# Fitting a nanobody to a Helicobacter YlxR domain protein

The surface this nanobody covers on its target, a YlxR domain-containing protein from Helicobacter, is largely helical and mixes greasy side chains with polar and acidic ones. All structures and binding effects described here come from computer prediction, not from laboratory measurement.

Target sequence: MSKVTRYYATKSVRMCVACRQRDLQKNLIRFKVLESALQLYDGSGRSFYVCYMCLPQRKTQQIIKRIVKKAENLQEQIEEIAQICQK

Starting nanobody: EVQLVESGGGLVQPGGSLTLSCAASGSISSFYAVAWYRQAPGKKRELVAGILKNGYISYMDSVKGRFTISRDNAKNSVYLQMNSLRAEDTAVYYCTATKGAVVTSDDDVYWGQGTLVTVSS

In silico complex, binder last:
Amino acid sequence: MSKVTRYYATKSVRMCVACRQRDLQKNLIRFKVLESALQLYDGSGRSFYVCYMCLPQRKTQQIIKRIVKKAENLQEQIEEIAQICQK
Amino acid sequence: EVQLVESGGGLVQPGGSLTLSCAASGSISSFYAVAWYRQAPGKKRELVAGILKNGYISYMDSVKGRFTISRDNAKNSVYLQMNSLRAEDTAVYYCTATKGAVVTSDDDVYWGQGTLVTVSS
């Protein structure tokens, strides 16, 4: 398979866990899930996607809290990741 | 503290156009996002369109291609151009400005009072 063909074939559409809307992966924040923490996705492991406009909503933060059950600094982690993604 | 004031709502026929304006009392260019929400009678409030600090723009699916959000940082203003209006667009439209990616209190999000848009023949 040519590199160009593989690139277009692997271009990904993903779903925001909050609003359930589909978008290109590049338009979503991808969080990596650790046992008790979030971080920005680094290429491996469990992850989920949130669109940037859903992220501040209360329901979205509750959904993330359910996904990362024992995070002590969840709000701080979300804010740090969001700032990195907006640089 | 920032105050947001919407204007430009009104009665319009289906297929018509309106431009909503939102004037902020101070700079919101460094905020995480500015956005328009709407709420129709008996319905939950829904996000219509938003602009991130870095300029990325997002729309709800039902308004894509019909609505355009923009901002003018020099005027501390946000706009929503609404074209090809439909009856389901009837709602009170709210301008919002969100300081950070996490909302923990009412002080983290500023809301306008709303402007009514009615699409009716």
């Amino acid at each position: 398979m040519s590199k160009v063909t593989r690139y277009y074939a692997t271009k990904s559409v993903r779903m925001c866990v909050a609003c359930r809307q589909r978008d290109l992966q590049k338009n979503l924040i991808r969080f990596k899930v650790l046992e008790s923490a979030l971080q920005l996705y680094d290429g491996s492991g469990r992850s989920f996607y949130v669109c940037y406009m859903c992220l501040p909503q209360r329901k979205t933060q509750q959904i993330i809290k359910r996904i990362v059950k024992k995070a002590e600094n969840l709000q701080e982690q979300i804010e740090e990741i969001a700032q990195i993604c907006q640089k | 503290e920032v105050q947001l004031v919407e204007s430009g709502g009104g009665l319009v026929q289906p297929g018509g156009s309106l431009t909503l304006s939102c004037a902020a009392s101070g700079s919101i260019s460094s905020f995480y996002a500015v956005a328009w929400y709407r709420q129709a009678p008996g319905k939950k409030r829904e996000l219509v369109a938003g602009i991130l600090k870095n300029g990325y723009i997002s729309y709800m699916d039902s308004v894509k291609g019909r609505f355009t959000i923009s901002r003018d940082n020099a005027k501390n203003s946000v706009y929503l151009q609404m074209n090809s209006l439909r009856a389901e667009d009837t709602a009170v439209y709210y301008c919002t400005a969100t300081k950070g990616a996490v909302v923990t209190s009412d002080d983290d999000v500023y809301w306008g009072q709303g402007t009514l848009v009615t699409v009716s023949s």

Residues are numbered sequentially along each chain, not by an antibody scheme. Target residues are labelled as such, and all others belong to the nanobody, whose binding loops are CDR1, CDR2 and CDR3. Each mutant is compared with the working design, the best so far.

## Around target Tyr52

Leu52 in CDR2 rests against target Tyr52. Would Leu52Lys be predicted to mature affinity?

Result: No, predicted affinity erodes sharply, and leucine stays. The mutant has no reliable binding arrangement to inspect, but a charge is probably costly where leucine offered the ring a nonpolar surface.

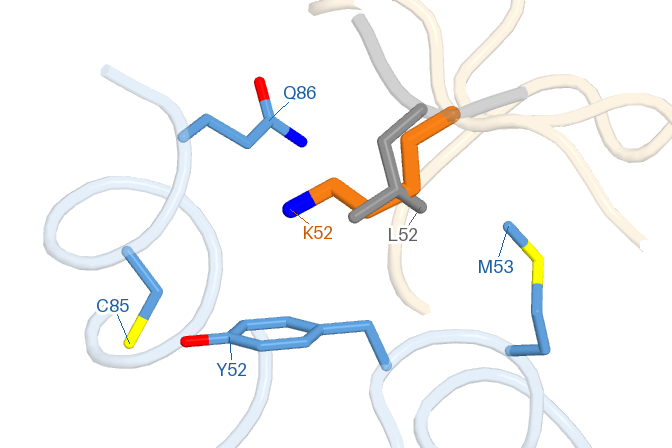
Leu52Lys, with the old side chain in gray, the new one in orange, and target Tyr52, Met53 and Gln86 in blue. Only one of the repeated predictions is pictured each time, with dashes for its possible hydrogen bonds; a bond that most other predictions lack is treated as absent in the text.

Tyr32 in CDR1 hydrogen bonds to the backbone of target Tyr52 and lies against target Tyr52, Pro56 and Gln86. With Tyr32Leu, would you expect a stronger or weaker binder?

Result: Much weaker, by prediction, so tyrosine stays. The nanobody cannot be placed with confidence, plausibly because leucine supplies neither the bonding hydroxyl nor the flat ring.

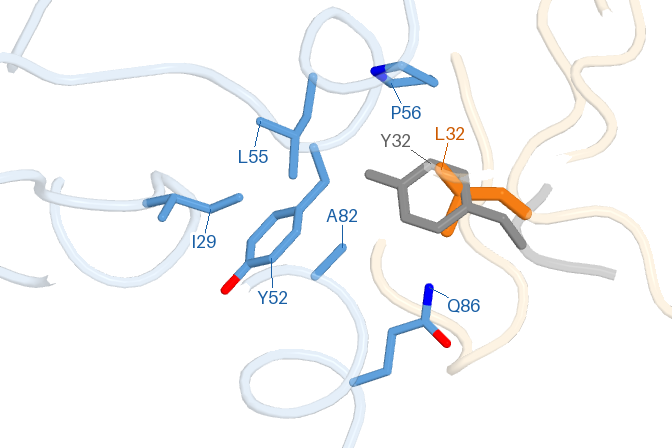
Tyr32Leu beside target Tyr52, Pro56 and Gln86.

## Between target Met53 and Glu79

Ser58 in CDR2 grazes target Met53, while Gly100 in CDR3 just reaches target Pro56 and Glu79. Would replacing the working design with the Ser58Gly, Gly100Arg mutant improve predicted binding?

Result: Yes, a predicted improvement, and both swaps are carried forward. Gly58 remains marginal, while Arg100 lies against target Glu79. Elsewhere, Leu52 gains target Met53, Tyr56 gains target Tyr52, and Asp61 makes a backbone hydrogen bond to target Gln21. Tyr32 stops packing against target Tyr52, as does Ala101 against target Glu79. A positive side chain beside an acid may explain the gain, though neither swap is tested alone.

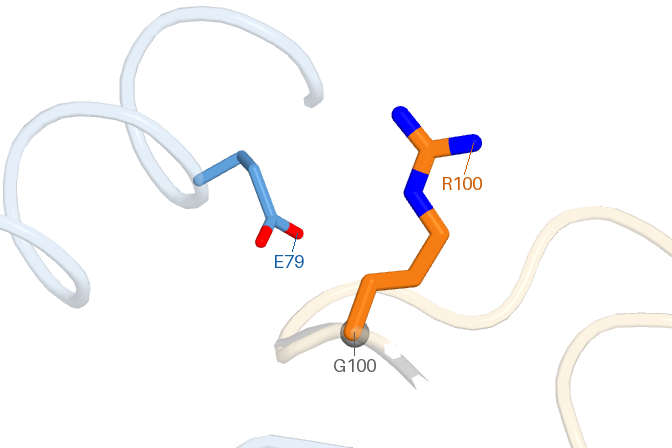
Gly100Arg with target Glu79.

Ile51 and Gly58 in CDR2 both brush target Met53. Could Ile51Leu with Gly58Ile cost the binder some of its modelled grip?

Result: No, the modelled grip stays about as before, and neither swap is kept. Leu51 has no lasting contact, and Ile58 only skims target Tyr52 and Met53. Tyr32 regains its packing with target Tyr52, but Leu52 loses target Met53 and Asp61 loses target Gln21. These shifts may offset one another.

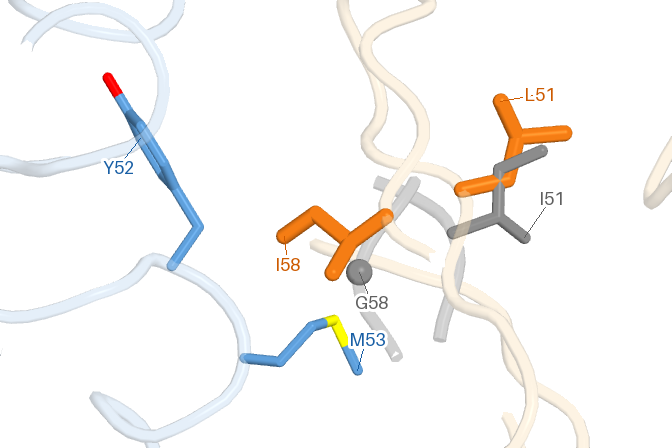
Gly58Ile and Ile51Leu near target Tyr52 and Met53.

Ala101 in CDR3 touches target Leu55, and its backbone hydrogen bonds to target Glu79. Is Ala101Phe predicted to strengthen or weaken binding?

Result: Predicted to weaken it greatly, so alanine stays. No dependable complex emerges, suggesting that a space suited to a methyl group cannot take a ring.

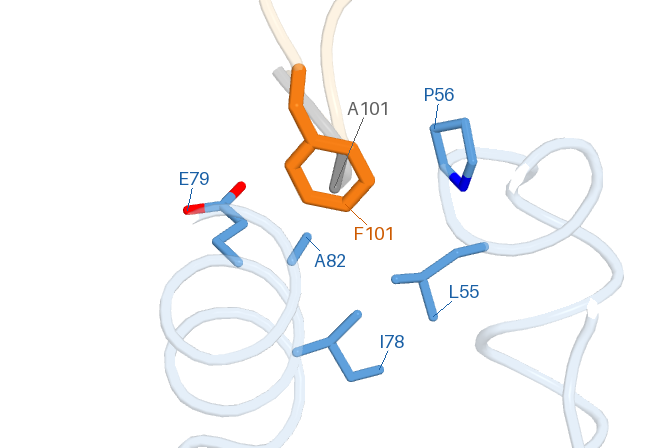
Ala101Phe among target Leu55, Ile78, Glu79 and Ala82.

## The CDR1 and CDR2 side

Tyr32 bonds to the backbone of target Tyr52 and touches target Pro56 and Gln86, while Ala33 grazes target Met53. What is the expected outcome of Tyr32Trp with Ala33Arg?

Result: Binding is expected to be badly impaired, and the pair is dropped. The nanobody's placement becomes uncertain. Both swaps add bulk and one removes the bonding hydroxyl, so either could be responsible.

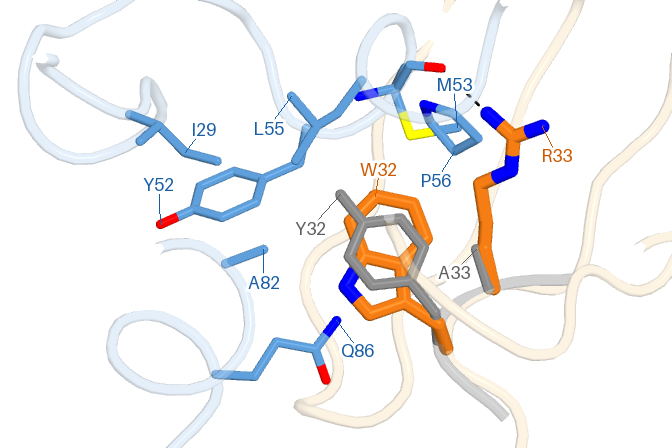
Tyr32Trp and Ala33Arg with target Tyr52, Met53, Pro56 and Gln86.

Tyr56 in CDR2 leans on target Asn27 and Tyr52. Would Tyr56Phe count as an affinity-maturing swap in the predictions?

Result: No, predicted affinity stays flat, and tyrosine is retained. Phenylalanine touches the same residues, so the hydroxyl seems dispensable here.

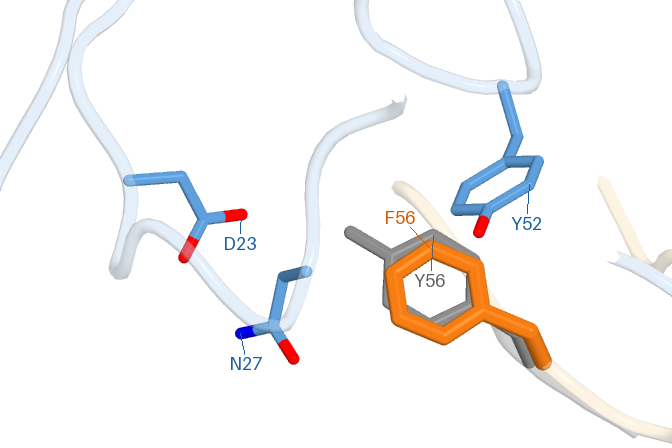
Tyr56Phe near target Asp23, Asn27 and Tyr52.

## CDR3 and the helix bearing target Glu79

Gly50 in CDR2 scarcely meets target Met53, while Ala101 touches target Leu55 and bonds through its backbone to target Glu79. Would you expect Gly50Ile with Ala101Asn to give a stronger or weaker binder?

Result: Far weaker, as computed, and neither is kept. There is no trustworthy complex to examine, but enlarging either small residue could crowd the interface.

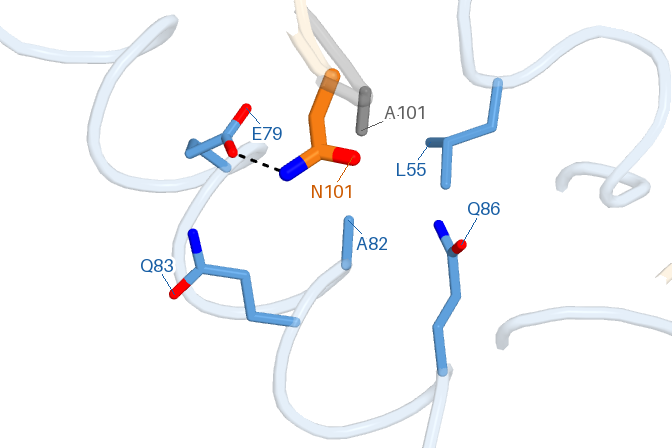
Ala101Asn beside target Leu55, Glu79 and Ala82.

Thr104 in CDR3 only brushes target Gln75. Would exchanging the working design for the Thr104Phe mutant improve predicted binding?

Result: Yes, the prediction improves, and Phe104 joins the working design. Its ring lies across target Gln75, Glu76 and Glu79, while packing against target Tyr52 passes from Tyr56 to Tyr32. The larger side chain probably helps by reaching helix surface that threonine misses, since even polar residues offer carbon atoms to pack against.

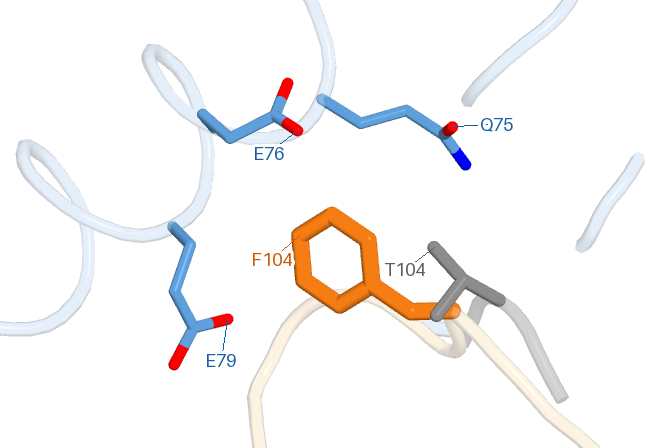
Thr104Phe with target Gln75, Glu76 and Glu79.

Tyr56 now hydrogen bonds to target Asp23 and touches target Asn27, and Ala101 still meets target Leu55 and Glu79. Could Tyr56Ser with Ala101Val cost some of the predicted grip?

Result: Yes, the predicted grip loosens greatly, and both are discarded. Ser56 makes no steady contact. Val101 touches target Leu55, Glu79 and Ala82 but lacks the backbone hydrogen bond. Tyr32, Arg100 and Phe104 also lose packing with target Tyr52, Glu79 and Glu76, respectively. Valine may push CDR3 out of position, although serine's share is unknown.

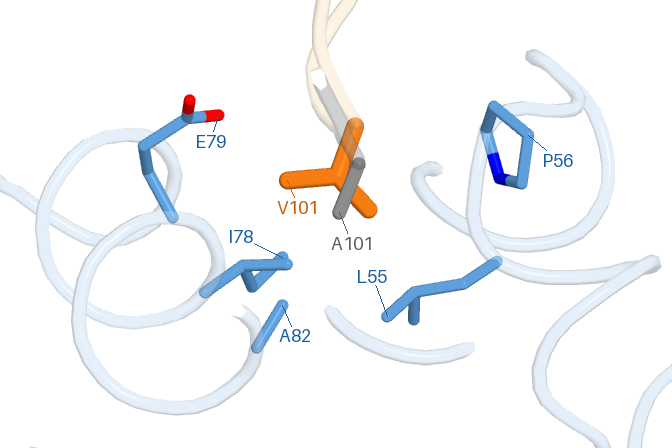
Ala101Val among target Leu55, Glu79 and Ala82.

## Around target Pro56 and Met53

Tyr59 in CDR2 makes a backbone hydrogen bond to target Gln21, and Thr98 in CDR3 rests on target Pro56. Is Tyr59Leu with Thr98Trp predicted to strengthen or weaken binding?

Result: Predicted to strengthen it, and both swaps are carried forward. Both contacts persist, and framework Tyr37 gains a hydrogen bond to target Gln57. Tryptophan's broad face may suit the proline ring, but the credit cannot be divided between the swaps.

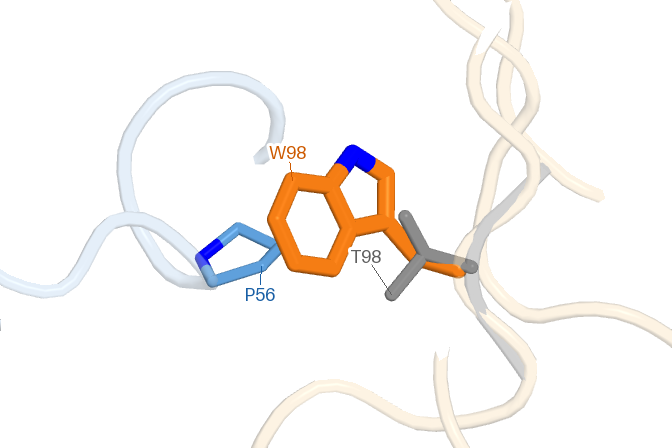
Thr98Trp beside target Pro56.

Gly50 grazes target Met53, and Leu52 sits against target Tyr52 and Met53. What should we expect from Gly50Arg with Leu52Phe, relative to the working design?

Result: Predicted binding is severely impaired, so the working design stands. No convincing arrangement is found, perhaps because the added bulk or charge has nowhere to go.

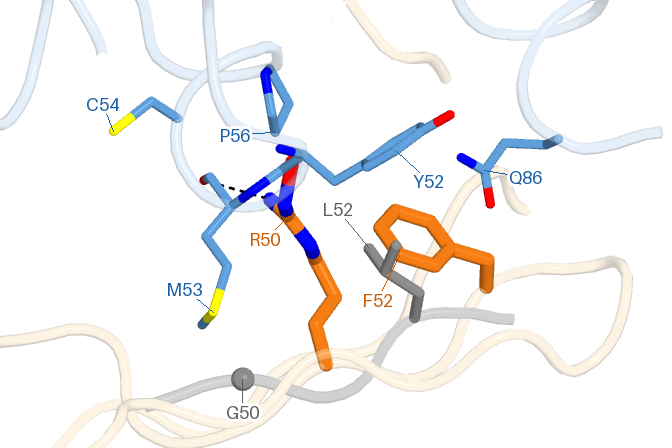
Leu52Phe and Gly50Arg near target Tyr52, Met53 and Pro56.

## Across CDR3 and the neighbouring loops

Tyr32 contacts target Tyr52, Pro56 and Gln86, with hydrogen bonds to the first and last. Val102 in CDR3 lies against target Gln75, Ile78 and Glu79, its backbone bonding to that glutamate. Would Tyr32Asn with Val102Tyr be expected to mature affinity?

Result: No, computed affinity erodes steeply, and neither is kept. Asn32 has only a hydrogen bond to target Gln86. Tyr102 keeps its backbone bond, touches target Leu55, Gln61 and Ile78, and bonds to the backbone of target Gln61. CDR2 gains contacts with target Tyr52 and Gln86, but Ala33 loses target Met53 and Tyr37 loses target Gln57. The new contacts apparently fail to repay those given up.

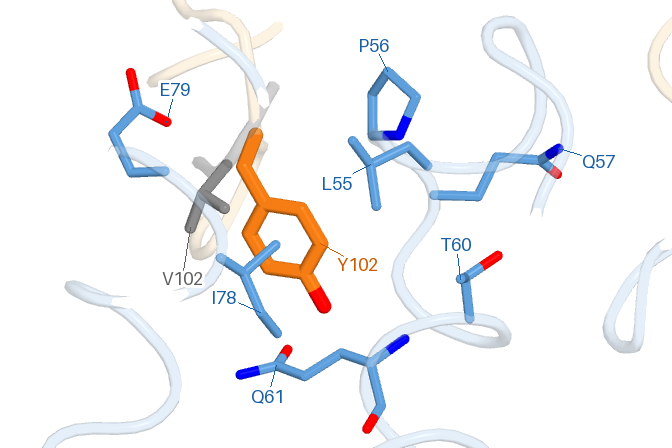
Val102Tyr among target Leu55, Gln61, Ile78 and Glu79.

Tyr56 meets target Asp23 and Asn27, while Phe104 covers target Gln75, Glu76 and Glu79. If Tyr56Lys and Phe104Arg were made, would you predict a stronger or weaker binder?

Result: Neither; the prediction is comparable, and the working design is unchanged. Lys56 finds no steady partner. Arg104 touches and hydrogen bonds to target Gln75 and forms a salt bridge with target Glu76, while Lys53 and Asn54 gain hydrogen bonds to target Gln86. These polar contacts may compensate for the lost ring packing.

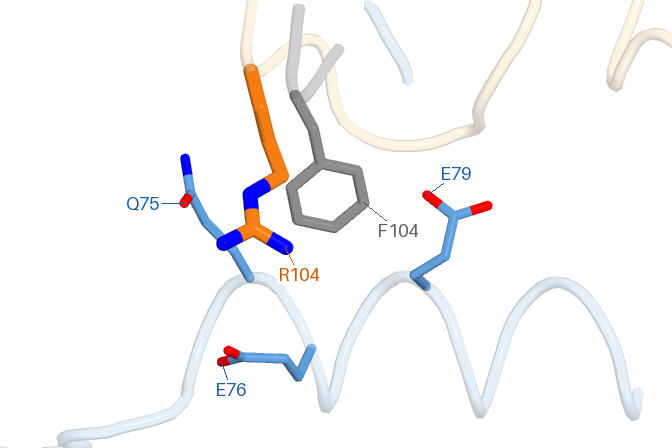
Phe104Arg with target Gln75, Glu76 and Glu79.

Gly50 still skims target Met53, and Leu52 rests on target Tyr52 and Met53. Would adopting Gly50Ser with Leu52Phe improve predicted binding?

Result: No, it is a large predicted setback, and the pair is dropped. Both positions keep their partners, and Lys53, Asn54 and Tyr56 gain contacts with target Gln86, Tyr52 and Lys26, respectively. However, Ala33 loses target Met53 and Tyr37 loses target Gln57. Extra bulk from either swap may shift how the nanobody sits.

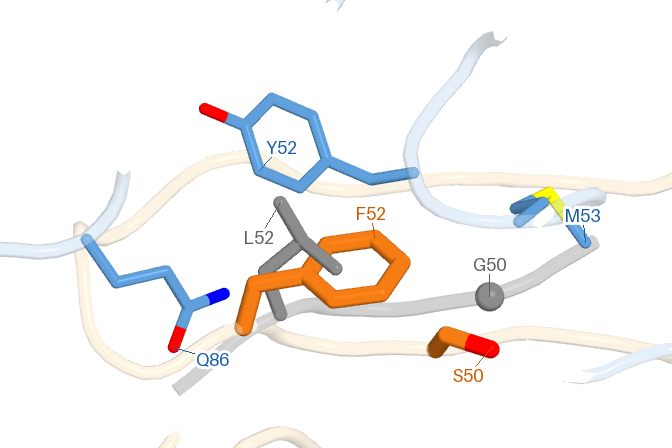
Leu52Phe and Gly50Ser beside target Tyr52, Met53 and Gln86.

Tyr56 hydrogen bonds to target Asp23 and leans on target Asn27. Could Tyr56Leu cost some of the modelled grip?

Result: No, the modelled grip is much as before, and tyrosine stays. Leucine gives up the hydrogen bond but touches target Asn27 and Tyr52, which suggests a tolerant position.

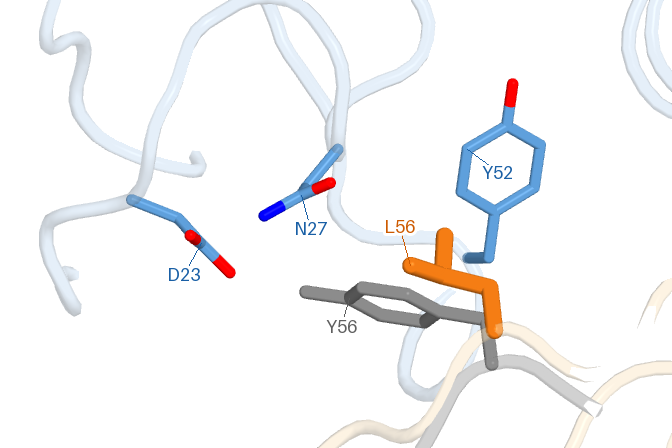
Tyr56Leu near target Asp23, Asn27 and Tyr52.

Val102 contacts target Gln75, Ile78 and Glu79, and Phe104 covers target Gln75, Glu76 and Glu79. Is Val102Lys with Phe104Arg predicted to strengthen or weaken binding?

Result: Predicted to weaken it greatly, and neither is kept. No reliable complex is obtained. Because Arg104 is tolerated in another pairing, suspicion falls on lysine's length and charge beside nonpolar target Ile78, though that swap is not isolated.

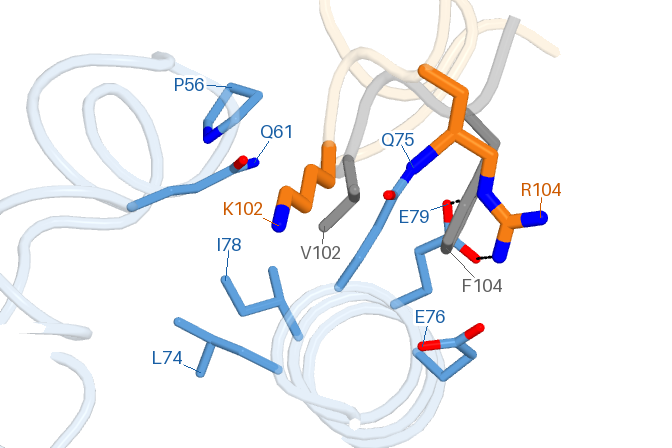
Val102Lys and Phe104Arg with target Gln75, Glu76, Ile78 and Glu79.

## The whole interface

The best design carries Ser58Gly, Tyr59Leu, Thr98Trp, Gly100Arg and Thr104Phe. It is predicted to bind far better than the starting nanobody, with a confidently modelled interface.

Final nanobody: EVQLVESGGGLVQPGGSLTLSCAASGSISSFYAVAWYRQAPGKKRELVAGILKNGYIGLMDSVKGRFTISRDNAKNSVYLQMNSLRAEDTAVYYCTAWKRAVVFSDDDVYWGQGTLVTVSS

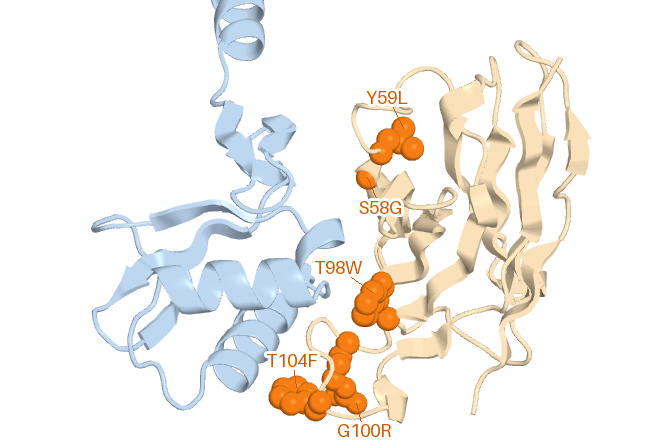
The final complex, with the target in pale blue, the nanobody in pale orange, and side chains that differ from the start as orange spheres.

Around target Tyr52, Met53 and Pro56, the predictions favor Tyr32, with its ring and hydroxyl, and nonpolar Leu52. Gly50 and Ala33 seem best left small, although they are enlarged only alongside other swaps. Beside target Leu55 and Ile78, the predictions favor tiny Ala101 and compact, nonpolar Val102, whose backbones hydrogen bond to target Glu79.

Larger side chains suit the surrounding CDR3 positions. Phenylalanine at 104 improves predicted binding by itself, and arginine may serve there too. Trp98 on target Pro56 and Arg100 beside target Glu79 each belong to a favored pair, while position 56 accepts varied side chains. The predictions argue against replacing Tyr32, putting charge or extra bulk at 52 or 102, and enlarging Ala101.